Residue replacements in a nanobody designed against a YbaB/EbfC protein

The target was a bacterial nucleoid-associated protein of the YbaB/EbfC family.

Target sequence: MGIFDKIKDINEMRKQAKQIEMTLATVSVSGSSSGSKIKITMDGNQKIQSVEVSPDIAGDKAEIARHIRSALEDLFKQHKKILQSKFGGMMQ

Starting nanobody, numbered sequentially along the chain: QVQLQESGGGLVQAGGSLRLSCAVSGITVSEAFMYWYRQAPGKQRELVAIILNNGDEHYADSAKGRFTISRDNTKNTVYLQMDNLKPEDTAVYYCNALRRRRAYWGQGTQVTVSS

The predicted pose of the binder on its target:
């Protein structure tokens, strides 16, 4: 009975994990660079949904790279906040 | 301890409406993710709607525009308003809660939509 019970427990954990993944897919998170030159949107599972580039973005390759980095840093900051605020009760 | 009890199912003609209720005890609905699922005979259980702890709502494609999930925190109850029902909506509807990494299920309520 022990090994069949362990198999059932693993299957239930897998079903719950899939439900959490599905729920995270419904959450949208965005991060923006300074001046909103680049905006990146992903779901709660960190799957990128869109990248918006302002039509007035300018600068050399290094400046554009800084906008991308800034947008990504903001994006992951916002993702952390949403996990804490929306999923905190589930983690207690 | 935690109990979810669905009600409001029944027989309805196509084009009609039903409102399902899920009375919850043992957990607070505003502190959980609340789901409606349905399962038609011979099919896998499928998601219908989600209401997150912050009130955000999400719907499966088959439900968009016709179904509305809501909750009443004072009654600790979650609802599914189903409008413009179709025979394809015939299924057992289940209320489900996810809180603190635990899932809780009701026993389901039958919805039958006749043509």
């Amino acid at each position: 009975m022990g090994i069949f019970d362990k198999i059932k427990d693993i299957n239930e954990m897998r079903k719950q994990a899939k439900q959490i993944e599905m729920t995270l897919a419904t959450v949208s998170v965005s991060g923006s660079s300074s001046g909103s030159k680049i905006k990146i949107t992903m779901d709660g599972n960190q799957k990128i949904q869109s990248v918006e580039v302002s039509p007035d973005i300018a600068g050399d390759k290094a400046e554009i790279a800084r906008h991308i980095r800034s947008a990504l840093e903001d994006l992951f900051k916002q993702h952390k906040k949403i996990l804490q605020s929306k999923f905190g009760g589930m983690m207690q | 301890q935690v109990q979810l009890q669905e009600s409001g199912g029944g027989l309805v003609q196509a084009g009609g409406s039903l409102r399902l209720s899920c009375a919850v005890s043992g957990i607070t609905v505003s502190e959980a993710f609340m789901y409606w699922y349905r399962q038609a005979p011979g099919k896998q259980r499928e998601l219908v709607a989600i209401i997150l702890n912050n009130g955000d709502e999400h719907y499966a494609d088959s439900a968009k525009g016709r179904f509305t999930i809501s909750r009443d925190n004072t009654k600790n109850t979650v609802y599914l308003q189903m409008d413009n029902l179709k025979p394809e909506d015939t299924a057992v509807y289940y209320c489900n809660a996810l809180r603190r990494r635990r899932a809780y299920w009701g026993q389901g309520t039958q919805v039958t939509v006749s043509s």

All structures and outcomes here came from computational prediction, and no binding was measured.

The first candidate, H58F/R99E/R101I, ranked lower than the starting design. In CDR2, H58 had rested on target T26 and hydrogen-bonded to its backbone. In CDR3, R99 had grazed target M90, and R101 had formed a backbone hydrogen bond with it. The candidate could not be placed reliably on the target, so its contacts were unknown, and no single replacement could be blamed.

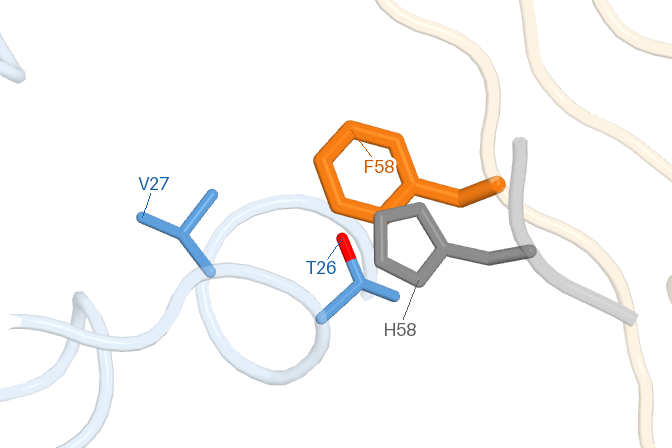
H58F beside target T26 and V27, with the old side chain in gray, the new one in orange and target residues in blue. The close-ups each come from a single predicted structure, whose polar contacts are dashed; the description keeps to bonds found in a majority of the models.

H58L alone was predicted to be deleterious, and its placement was also uncertain. Leucine has neither the flat ring nor the polar nitrogens of histidine, and either loss may have weakened the contact with target T26.

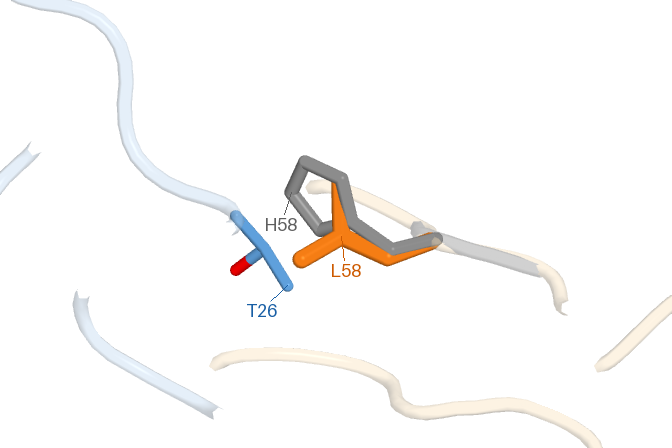
H58L near target T26, with the variant laid onto the earlier design's pose.

L52F, in CDR2, ranked higher and became the running best. Leucine had only brushed target T23 and V27, whereas phenylalanine lay against both and reached target K86. Binder D56 also settled against K86. The larger ring probably filled space that leucine had left open, using the nonpolar parts of threonine, valine and the lysine chain.

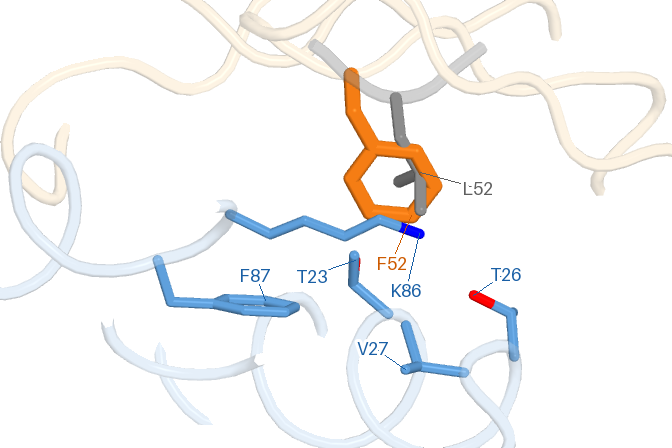
L52F among target T23, T26, V27, K86 and F87.

F52L/N53I/L98Y ranked far lower than the running best, with no dependable binding mode. It removed the ring just gained, changed a CDR2 asparagine that lightly touched target K86, and enlarged a CDR3 leucine seated against target Q19 and M90. Losing F52 plausibly contributed, but the other effects could not be separated from it.

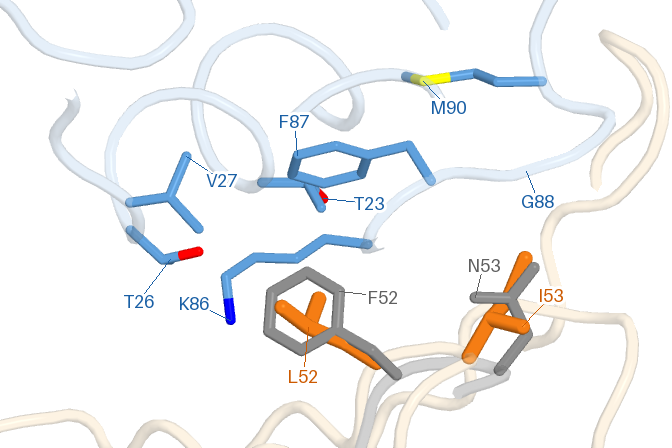
F52L and N53I with nearby target residues, including T23, V27, K86 and F87.

For N54M/L98I/R102Q, the prediction was strongly deleterious. Binder N54, in CDR2, had lain against target K86, L98 against target Q19 and M90, and R102, in CDR3, had only skimmed target Q16. Isoleucine branches closer to the backbone than leucine and might have fitted poorly at 98, but without a trustworthy model of the complex this remained a guess.

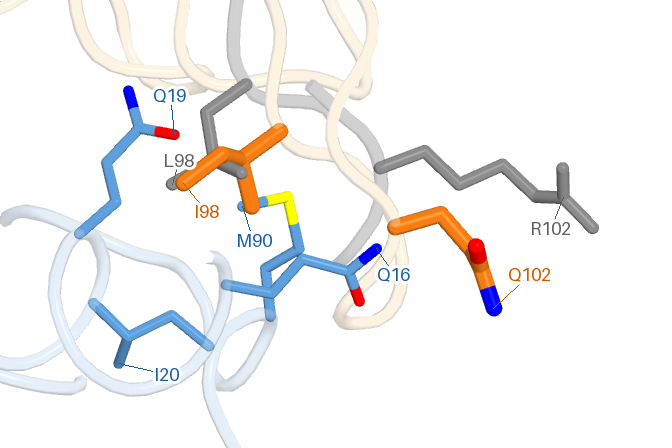
L98I and R102Q near target Q16, Q19, I20 and M90.

H58Y was predicted to be neutral and was not kept. In the running best, H58 leaned on target T26 without its original hydrogen bond, and tyrosine did the same. Together with the leucine result, this suggested that a ring with a polar group suited the position, although leucine had been tested before F52 was introduced.

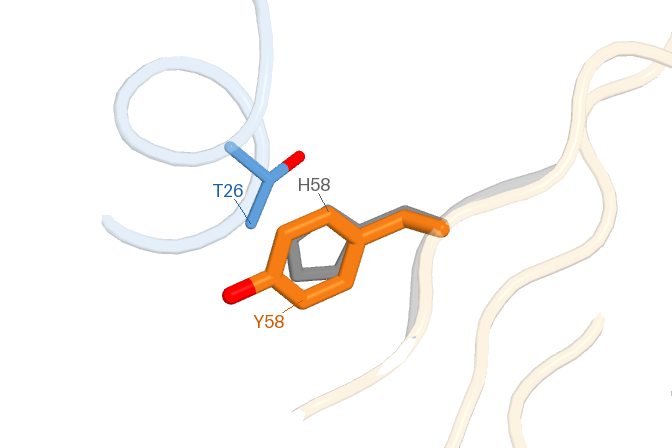
H58Y beside target T26.

D56G, in CDR2, ranked lower. Aspartate had lain against target K86 and formed a salt bridge with it, while glycine made no lasting contact with the target. The lost charge pair was the likeliest cause, though glycine may also have loosened the loop.

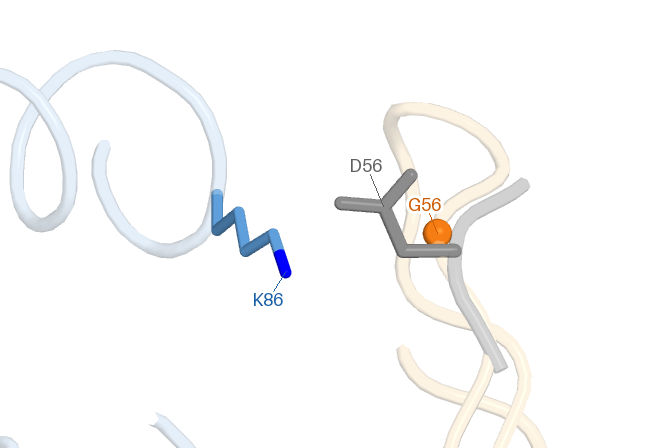
D56G near target K86.

The ranking was essentially unchanged by L98F, so leucine stayed. Where leucine had touched target Q19 and M90, phenylalanine met Q16, Q19 and I20. Binder D56 also lost its close fit against target K86. The ring apparently exchanged one set of contacts for another of similar value.

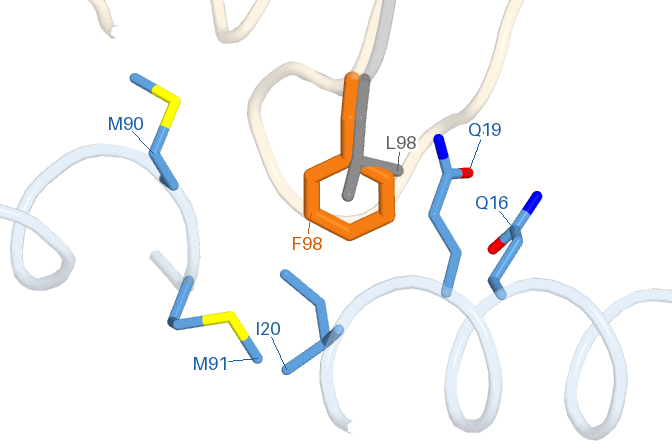
L98F among target Q16, Q19, I20, M90 and M91.

N54D was predicted to be beneficial and joined F52 in the running best. Asparagine had simply rested against target K86, and aspartate formed a salt bridge with it. Since the two side chains are nearly the same shape, the gain most likely came from placing a second negative charge, alongside binder D56, near the lysine.

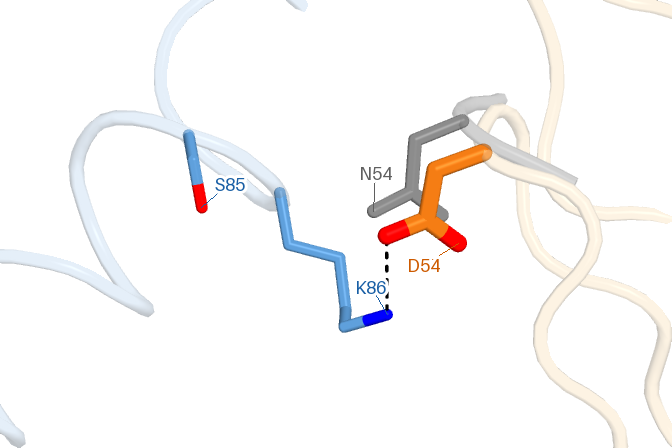
N54D beside target S85 and K86.

D54T/R99K/R100I ranked much lower. At binder position 54, the salt bridge to target K86 became a hydrogen bond. In CDR3, K99 grazed target M90 as arginine had, and I100 lay against target M90 and M91, where R100 had made only glancing contacts. Binder N53 gained contact with K86, including a hydrogen bond to its backbone, but binder I50 left target T26 and R101 left M91. The missing charge at 54 was a reasonable suspect, though it was not isolated here.

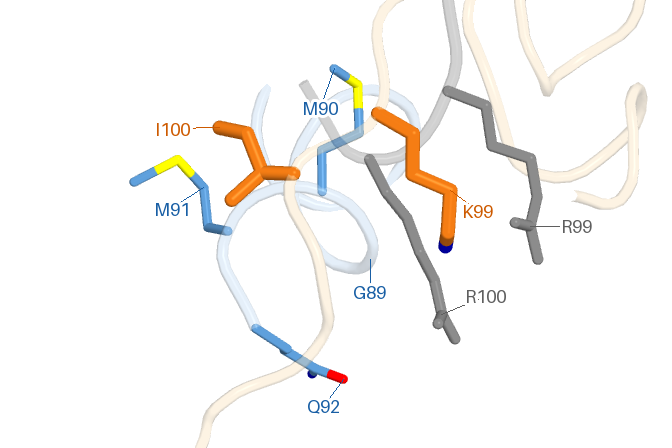
R100I and R99K near target G89, M90, M91 and Q92.

R101L ranked about level with the running best and was set aside. Leucine kept the contact that arginine had made with target M91 but lost the backbone hydrogen bond to M90. Meanwhile, binder N53 gained a hydrogen bond to the backbone of target K86. These changes may have offset each other, and the positive charge at 101 appeared dispensable.

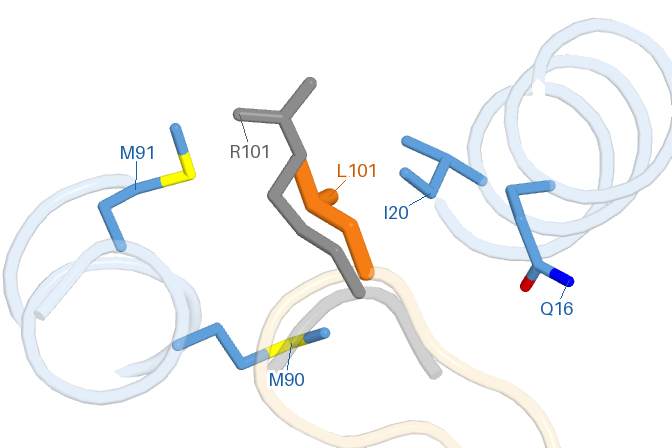
R101L near target Q16, I20, M90 and M91.

A large drop in rank followed Y35R/L98I/R101K. In CDR1, Y35 had lain against target Q19 and M22 and hydrogen-bonded to T23, while binder L98 and R101 had both engaged target M90. No reliable complex emerged. Replacing a well-seated ring with a flexible, charged chain could have been costly, but L98I had also appeared in an earlier candidate that ranked far lower.

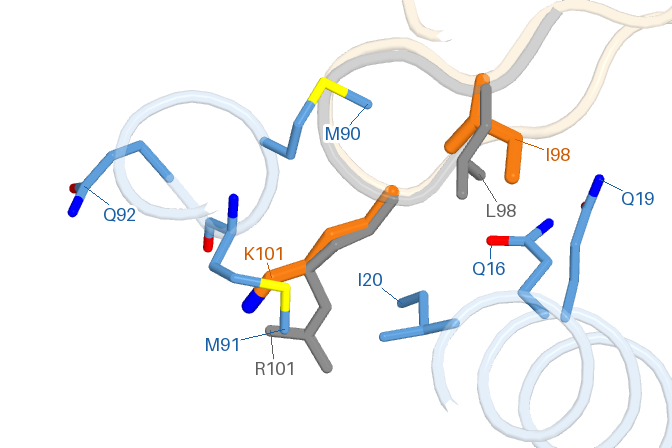
R101K and L98I near target Q16, Q19, I20, M90, M91 and Q92, with the variant laid onto the earlier design's pose.

Y35Q was predicted to be deleterious. Glutamine only brushed target Q19 and T23, giving up the close fit and hydrogen bond of tyrosine. The rest of the interface shifted: binder F52 traded target T23 for F87, N53 gained contact and a backbone hydrogen bond with target K86, and binder F33 and R101 lost contact with K86 and M91, respectively. A polar side chain without the ring seemed insufficient.

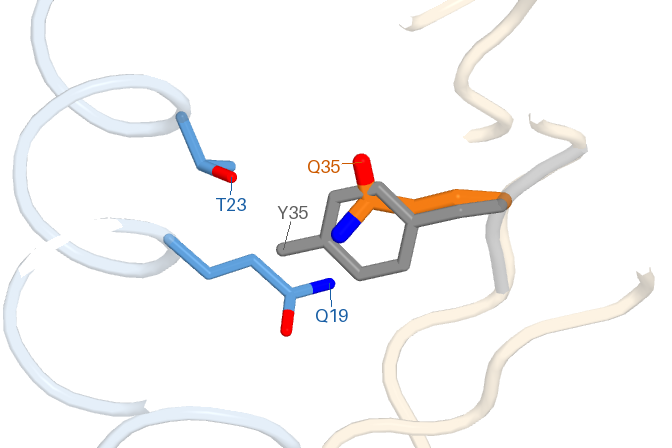
Y35Q near target Q19 and T23, with the old binder laid onto the new pose.

Y35F also ranked lower. Phenylalanine lay against target Q19 and T23, but the M22 contact and the hydrogen bond to T23 were gone, and a new hydrogen bond from binder R101 to the backbone of target M91 did not make up for them. Taken together, the variants at 35 suggested that both the ring and its hydroxyl mattered.

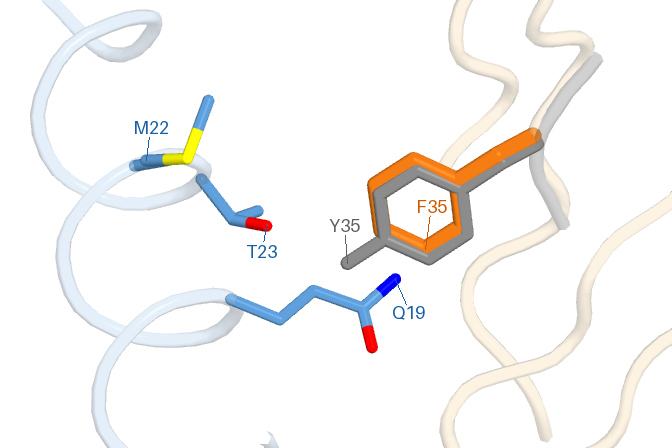
Y35F beside target Q19, M22 and T23.

E31T/F33I/R101L ranked higher, and all three replacements entered the running best. In CDR1, T31 lost the faint contact that glutamate had made with target M90, and I33 kept target F87 and M90 while releasing T23 and K86. L101 only skimmed target Q16, I20 and M90, without the backbone hydrogen bond of arginine. Elsewhere, binder F52 reached F87 and N53 closed on K86 with a backbone hydrogen bond, while binder Y35 and I50 lost contact with target M22 and T26, respectively. The smaller residue at 33 may have let CDR2 settle closer. R101L had been neutral alone, which pointed to the CDR1 changes or the combination, but no one replacement could be credited.

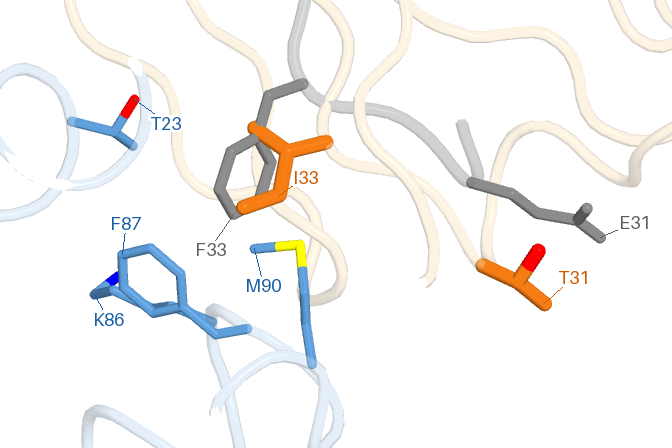
F33I and E31T near target T23, K86, F87 and M90.

N53I was predicted to be beneficial and was carried forward. Isoleucine kept both the contact with target K86 and the hydrogen bond between their backbones, which needs no polar side chain. It also reached target F87, so added nonpolar contact probably explained the gain. The same replacement had been part of a far lower-ranking candidate with other changes and different neighbors, a reminder that a combination says little about each member.

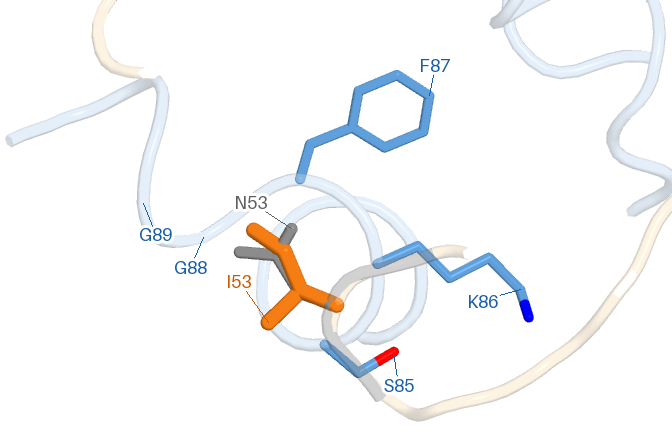
N53I beside target S85, K86, F87, G88 and G89.

E57T, in CDR2, was predicted to be neutral and was not adopted. Neither glutamate nor threonine made a persistent contact with the target, consistent with a position that contributed little to the interface.

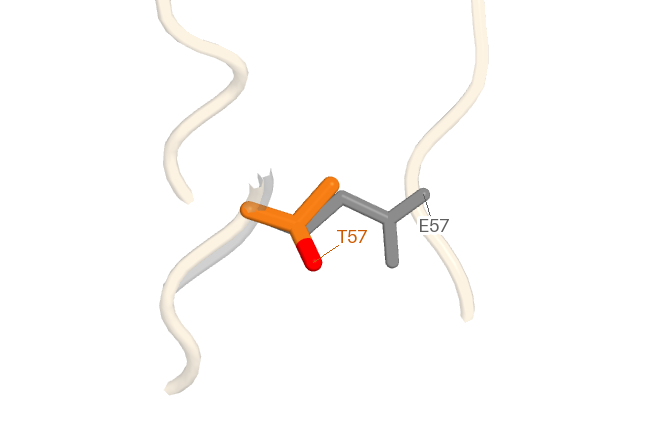
E57T, with no target residue close enough to be drawn.

The best design overall carried E31T/F33I/L52F/N53I/N54D/R101L. It ranked far higher than the starting design, and its interface was predicted with confidence.

Final sequence: QVQLQESGGGLVQAGGSLRLSCAVSGITVSTAIMYWYRQAPGKQRELVAIIFIDGDEHYADSAKGRFTISRDNTKNTVYLQMDNLKPEDTAVYYCNALRRLRAYWGQGTQVTVSS

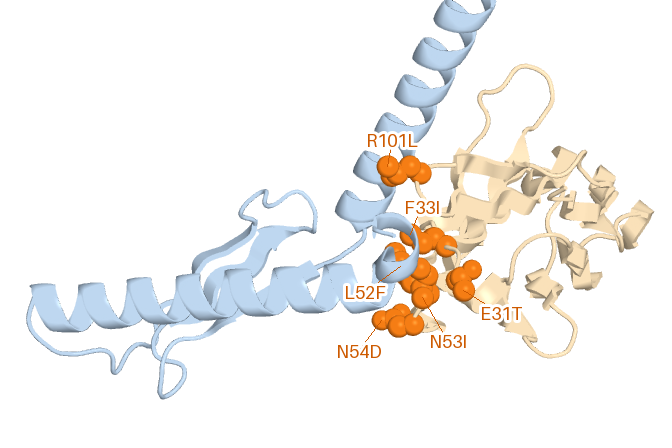
The whole final complex, with the target in pale blue, the binder in pale orange and the side chains that differ from the start as orange spheres.

The predictions favored a binder that surrounded target K86 with both charge and nonpolar surface. Binder D54 and D56 supplied salt bridges, with D54 also hydrogen-bonding to target S85. An aromatic ring at binder position 52 spanned target T23, V27, K86 and F87, and isoleucine at 53 covered K86 and F87. Binder I33 met target F87 and M90, and L98 and L101 added further nonpolar contact with M90.

Along the target helix bearing Q19 and T23, the predictions favored tyrosine at binder position 35, with its hydroxyl bonded to T23. Binder Y37 and N96 hydrogen-bonded to target Q19, and binder L47 lay against target M22, though these three were never varied. Histidine or tyrosine at binder position 58 suited target T26. The changes to avoid were removing the acidic side chains at 54 and 56, giving up the ring at 52 or 58, and taking either the ring or the hydroxyl from Y35. Isoleucine and tyrosine at 98 also warranted caution, although they were tested only in combinations.